Client: What surface of the target does this minibinder cover?

The target is a thioredoxin-dependent peroxiredoxin from Planctomycetota: MIEPGEKAPAFSLKDQNGRLRRLSEFRGQLVVIYFYPEDDTPLCTTQACQFRDVTPELKKLGAVVLGISPQGVESKKAFAEKFELPFPVLADEKMTEKGPAVSVAYGAWGEKNMYGKIVRSMLRTTYLIGADGKVVRRWDRVKTPGHGEKVLGAVKAARD

The starting binder is: SLYELLEEFQKYAKGDDLEKMDDLYIYLKGMKPETEEERKEYRRIKEKTKKMIEEKLEEYKNQ

Modelled complex:
Amino acid sequence: MIEPGEKAPAFSLKDQNGRLRRLSEFRGQLVVIYFYPEDDTPLCTTQACQFRDVTPELKKLGAVVLGISPQGVESKKAFAEKFELPFPVLADEKMTEKGPAVSVAYGAWGEKNMYGKIVRSMLRTTYLIGADGKVVRRWDRVKTPGHGEKVLGAVKAARD
Amino acid sequence: SLYELLEEFQKYAKGDDLEKMDDLYIYLKGMKPETEEERKEYRRIKEKTKKMIEEKLEEYKNQ
Repeated sequence: MIEPGEKAPAFSLKDQNGRLRRLSEFRGQLVVIYFYPEDDTPLCTTQACQFRDVTPELKKLGAVVLGISPQGVESKKAFAEKFELPFPVLADEKMTEKGPAVSVAYGAWGEKNMYGKIVRSMLRTTYLIGADGKVVRRWDRVKTPGHGEKVLGAVKAARD
Repeated sequence: SLYELLEEFQKYAKGDDLEKMDDLYIYLKGMKPETEEERKEYRRIKEKTKKMIEEKLEEYKNQ
């Protein structure tokens, strides 16, 4: 896990349009990164729509939203088109021994109990990254209800 | 469908139940059964997941 005040790990991941996106391209802006398990599940869709709904206000505050999950570009394209997502959703599709490379680097990959079996999967994690590329805040084991508004509030506070 | 059942469940779910049921749904999507044995196991788990969501949904609706 990356702690507040630490430099956010760099990445280079394709978005839903196949375009390569780097964390460094957002210097000068606040960056919300949220890690989610799977494109187009009911809960992941709800979370994406929450961020969609607060995106206009986030943009006015100089903040961008990036969603990251292990599914590839075609899945991201279908997901973003279906739900009209106005922000990049990034494909962390390069699997290492420990899991998806960027998700592991951010500590968003860990153990879950599935039918009594311990598996490793995405942990719902959200980071607010400052204009200087350092972590401002982290939300662990995110519960989806109200999360978009909670993050919006933190962005407002970081602007003050 | 299971997707639609989860959408309804979201309207009522509290605590960790919503994330747990979505994780089970994700597990099912990832199984991608190819053999008859795998298809049998997939159907078993899918039905178990559906019943778990239905029972919990009914509990929430009765509160």

Consultant: It covers the target's P37 to T46 stretch, including exposed P42 and L43, along with K112, M114, Y115, R124, K143 and T144. The binder's second helix makes most of the contacts. All structures and outcomes here are model predictions, untested by experiment.

Client: Will the target be bound less tightly after L57I?

Consultant: No, about equally tightly, by prediction. Neither side chain at this third-helix position keeps contact with the target. The starting design remains the incumbent, our best so far.

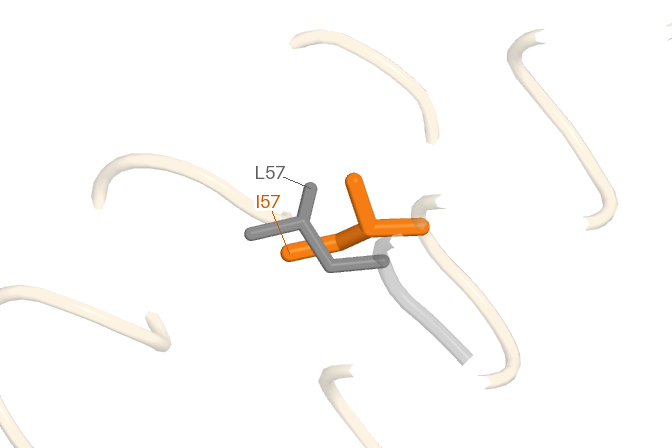
L57I, with the old side chain gray and the new orange; target residues would be blue, but none is close enough. Each close-up shows one of several predicted models, with close polar atoms joined by dashes; the description keeps to bonds found in a majority of the models.

Client: Is the I53L mutant an improvement over the incumbent?

Consultant: No, its predicted binding is on par. This third-helix site also lacks steady target contact with either residue, so the substitution is set aside.

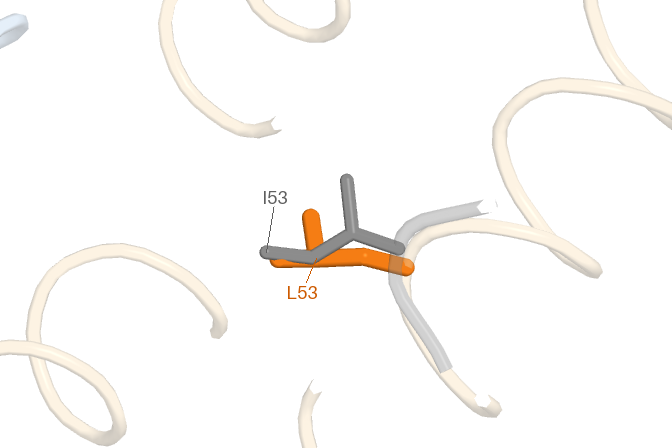
I53L, with no target residue near enough to draw.

Client: Is the mutant with D22S, I53L and E59K an upgrade or a downgrade?

Consultant: A predicted upgrade, and the new incumbent. In the second helix, S22 still meets target L43, replaces aspartate's salt bridge to target R124 with a hydrogen bond, and gives up the bond to target T41. Binder L18 gains target P145, while L53 and K59 make no steady contact. A neutral serine may be easier to bury beside leucine, but its contribution isn't isolated.

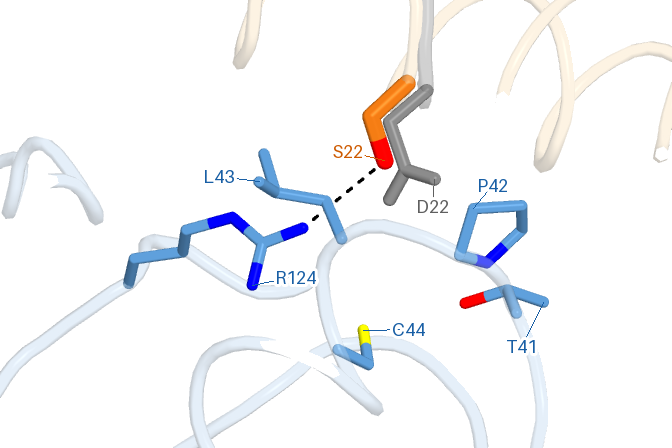
D22S with target T41, P42, L43, C44 and R124.

Client: Does E7D push affinity up or down?

Consultant: Neither direction, the model suggests. Both acids rest on target P42 from the first helix. Binder Q10 loses some contacts without evident cost, and the incumbent stays.

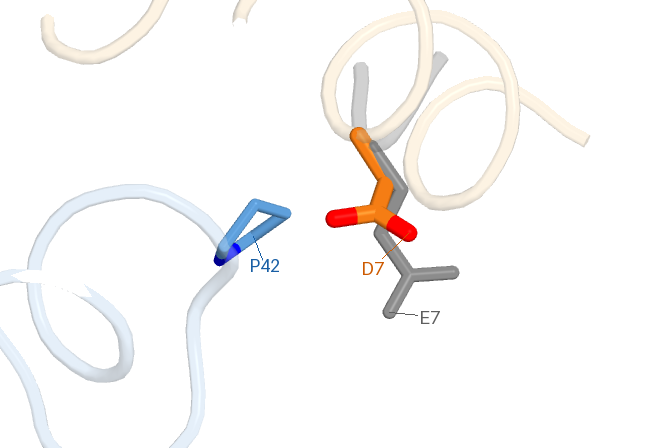
E7D beside target P42.

Client: Will Q10L, E19D and D23E together loosen binding?

Consultant: Yes, greatly, in the prediction. L10 cannot make glutamine's hydrogen bonds to target T46 and the L43 backbone. In the second helix, shorter D19 forms a salt bridge with target K143 but loses L43 and the T144 backbone. E23 keeps the salt bridge to target K112 but leaves M114. Any of these could contribute.

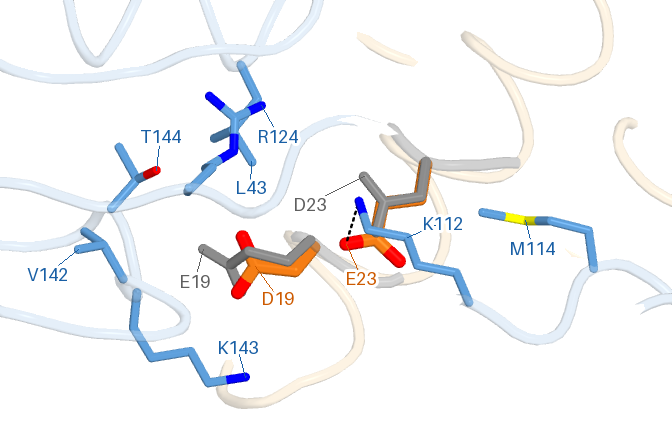
E19D and D23E with target L43, K112, M114, R124 and V142 to T144.

Client: Does I26Y improve on the incumbent?

Consultant: No, it's a large predicted step backward. From the second helix, tyrosine keeps isoleucine's contacts with target P37 and E38 and adds a hydrogen bond to T41. However, binder E19 loses its packing on target L43 and K143, so the bulky ring may disturb the neighboring fit.

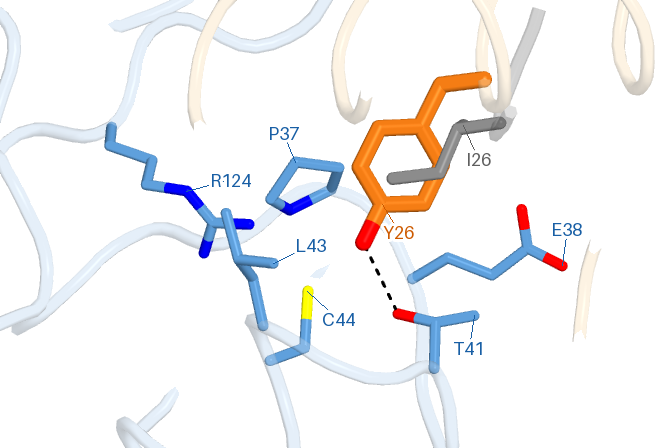
I26Y with target P37, E38, T41, L43, C44 and R124.

Client: Is E19K an upgrade or a downgrade?

Consultant: A severe downgrade in computed binding. Glutamate lies against target L43 and K143 and accepts a hydrogen bond from the T144 backbone. Lysine only grazes the area, probably because it cannot accept that bond and brings positive charge toward target K143.

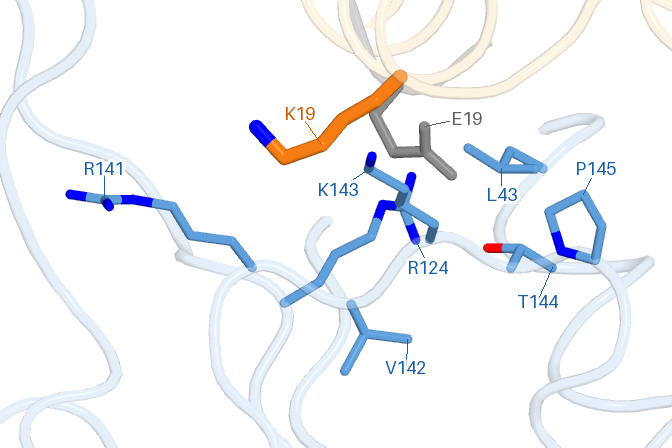
E19K with target L43, R124 and R141 to P145.

Client: Which way does Q10R move affinity?

Consultant: Sharply down, the model says. Arginine keeps the hydrogen bond to target T46 but loses the packing on P42 and L43 and the bond to L43's backbone. A long, charged side chain may fit poorly in this pose.

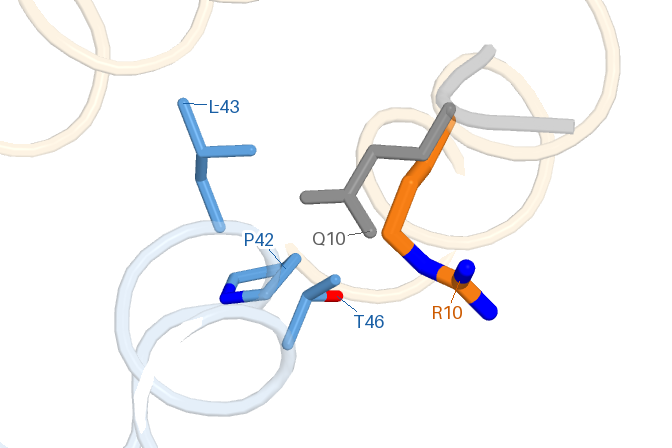
Q10R with target P42, L43 and T46.

Client: Will the target be held less tightly with Q10E, E19H and L24I?

Consultant: No, predicted binding is about equal, so the incumbent stands. E10 loses steady contact, and I24 keeps target Y115 but not M114. H19 retains glutamate's contacts and adds hydrogen bonds to target T144 and the V142 backbone. The pose also shifts, bringing binder L5 and E8 onto target Y115. Gains may offset losses, and Q10's contacts appear dispensable in this arrangement.

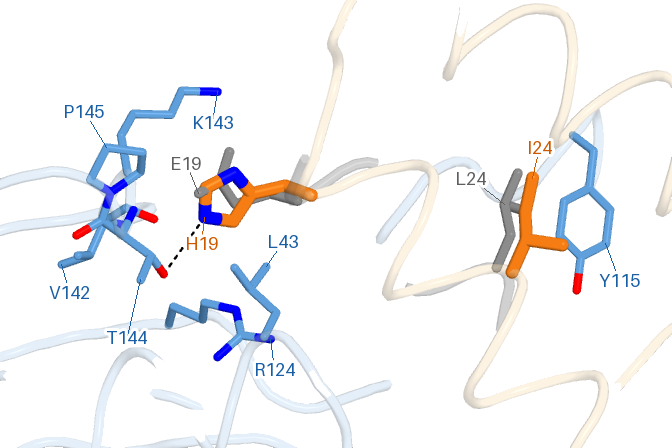
E19H and L24I with target L43, Y115, R124 and V142 to P145.

Client: Is I45L an improvement?

Consultant: Yes, a predicted improvement that becomes the incumbent. Both residues touch target Y115 from the third helix, but binder L28 now joins that contact as K48 leaves. Leucine's branching may give the aromatic ring a better hydrophobic seat.

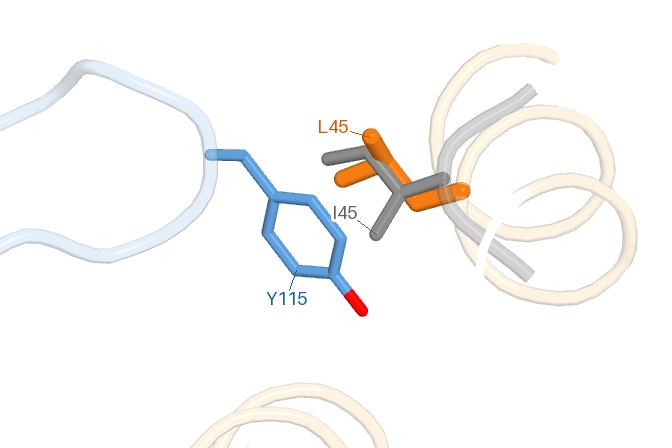
I45L beside target Y115.

Client: Is L18Y an upgrade or a downgrade?

Consultant: A major predicted downgrade. In the second helix, leucine contacts both target L43 and P145, whereas tyrosine keeps only L43. Binder E19 also loses its bond to the target T144 backbone, suggesting the ring is too large here.

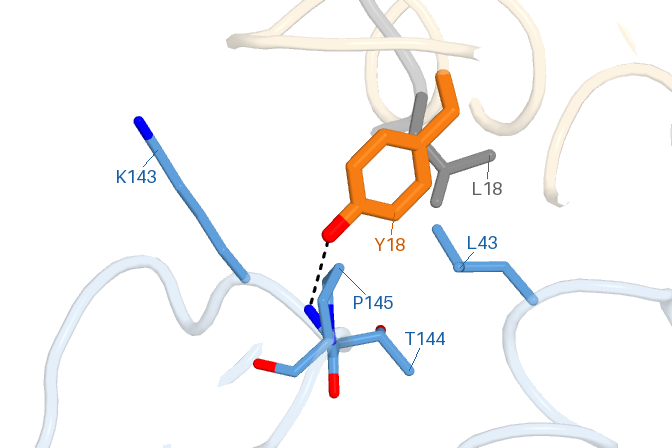
L18Y with target L43, K143, T144 and P145.

Client: Would Y27I send affinity up or down?

Consultant: Far down, by prediction. This second-helix tyrosine spans target M114 and Y115, while isoleucine reaches only M114. Target Y115 trades binder L28, L45 and T49 for other partners, so the broad ring may help position it.

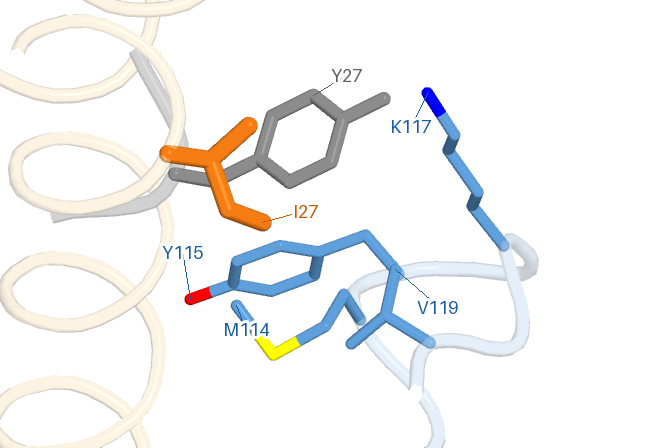
Y27I with target M114, Y115, K117 and V119.

Client: Will Y3R weaken binding?

Consultant: No, it is predicted to tighten it, giving a new incumbent. Tyrosine rests on target T41 and P42, while arginine has no steady contact. The pose shifts: the first helix leaves target P42, its L5 and E8 meet target Y115, and binder E19 gains a hydrogen bond to target T144. The benefit presumably comes from that rearrangement.

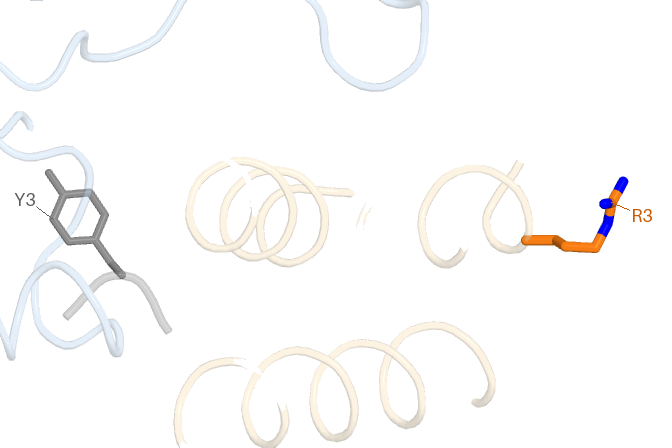
Y3R, with the old binder laid onto the new pose and no target residue near enough to draw.

Client: Does Y27R beat the incumbent?

Consultant: No, it's a predicted step backward. Arginine keeps target M114 but loses Y115 and V119, and puts positive charge near target K117. The pose shifts too, taking binder L5 and E8 off target Y115. As with isoleucine, the missing aromatic surface seems to matter.

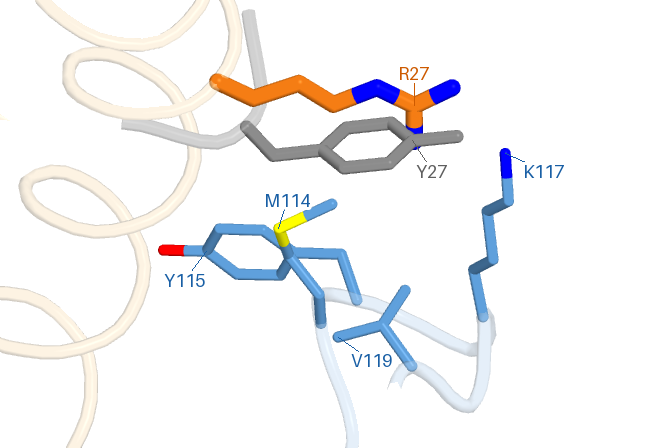
Y27R with target M114, Y115, K117 and V119.

Client: Do E4S, L24Q and Y25V make an upgrade or a downgrade?

Consultant: A downgrade in the model. S4 loses a glancing contact with target Y115, while Q24 keeps M114 and adds Y115. V25 lacks tyrosine's reach to target T41 and P42, and the pose shifts. That lost packing is a plausible cause, though the substitutions can't be separated.

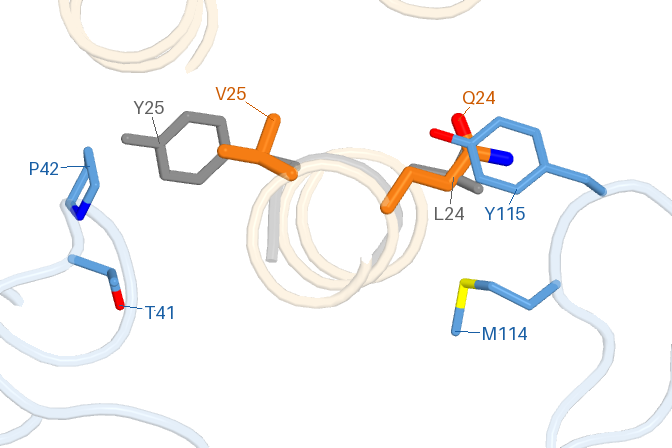
L24Q and Y25V with target T41, P42, M114 and Y115.

Client: Does T49L raise or lower affinity?

Consultant: Neither, the prediction suggests. In the current pose, this third-helix position has no steady target contact with either side chain. The incumbent keeps threonine.

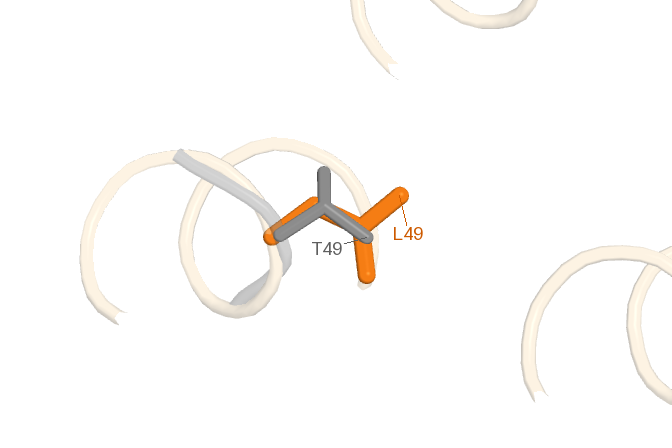
T49L, with no target residue near enough to draw.

Client: Will L57I, made on the present incumbent, bind less tightly?

Consultant: No, more tightly in the model, so it is carried forward. Position 57 now faces target P42 and L43, and isoleucine adds T46. Binder D17 also gains a salt bridge to target K143. The same substitution was neutral earlier, probably because the site then lay outside the interface.

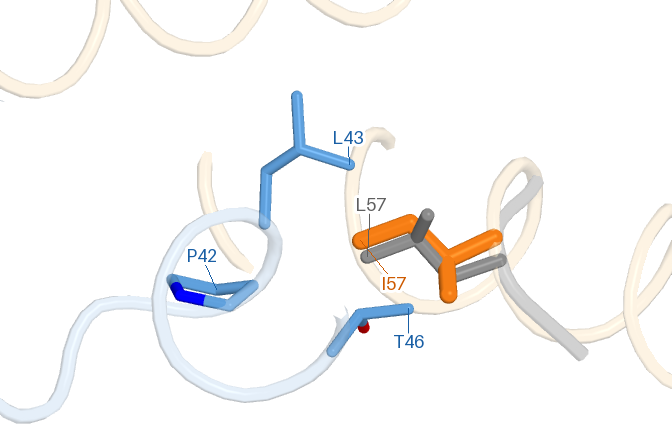
L57I with target P42, L43 and T46.

Client: Is the mutant with E4I, E8Q and E54P an improvement?

Consultant: No, it's a big step backward in predicted binding. I4 and Q8 still touch target Y115, and P54 still touches target P42, but binder D23, L24 and I26 lose packing. Proline lacks a backbone amide hydrogen and could distort the third helix, although it isn't examined alone.

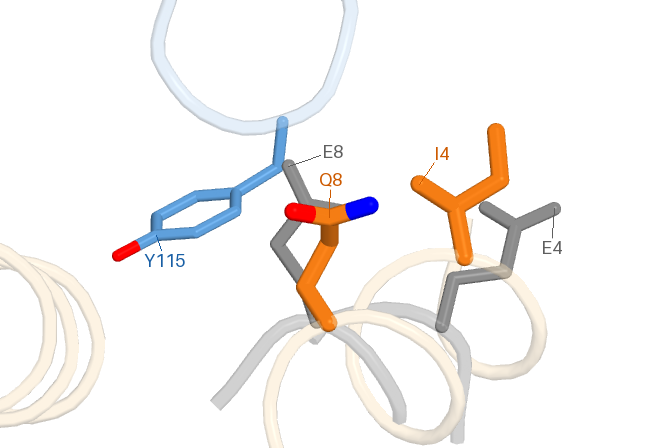
E4I and E8Q beside target Y115.

Client: Is D17E an upgrade or a downgrade?

Consultant: A large predicted downgrade. From the loop before the second helix, aspartate forms a salt bridge with target K143, while glutamate makes no steady contact. The pose shifts, and binder E19 loses its own bridge to that lysine. With charge unchanged, side-chain length seems to be the issue.

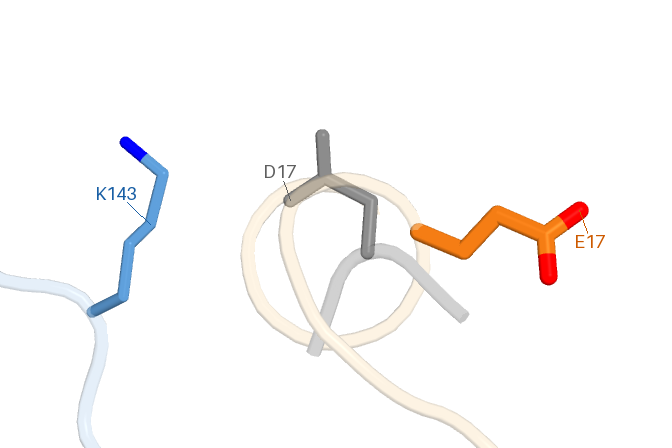
D17E beside target K143.

Client: Which design is best overall, and what does this target want?

Consultant: The best carries Y3R, D22S, I45L, I53L, L57I and E59K. It has a confidently modelled interface and is predicted to bind far better than the start.

Its sequence is: SLRELLEEFQKYAKGDDLEKMSDLYIYLKGMKPETEEERKEYRRLKEKTKKMLEEKIEKYKNQ

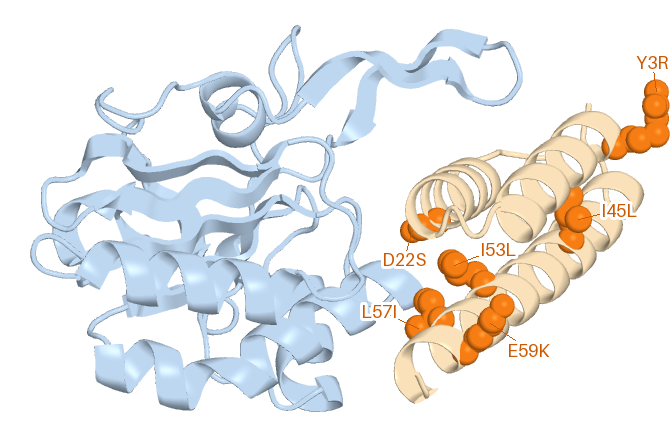
The final complex, with the target pale blue, the binder pale orange and the changed side chains as orange spheres.

Consultant: The predictions favor hydrophobic cover for target P42 and L43, supplied by binder L18, Y25, L53 and I57, with a small polar S22 beside target R124. They favor an aromatic residue at binder 27 across target M114, Y115 and V119, and the pose in which the first helix also meets target Y115.

Near target K143 and T144, they favor a short acid at binder 17 and a hydrogen-bond acceptor with enough reach at 19, such as glutamate or perhaps histidine. Binder D23 and K29 provide complementary charges for target K112 and E38.

They disfavor tyrosine in place of the aliphatic side chains at binder 18 and 26, positive charge at 19 or 27, arginine at 10 in the earlier pose, a longer acid at 17, and possibly proline within the third helix.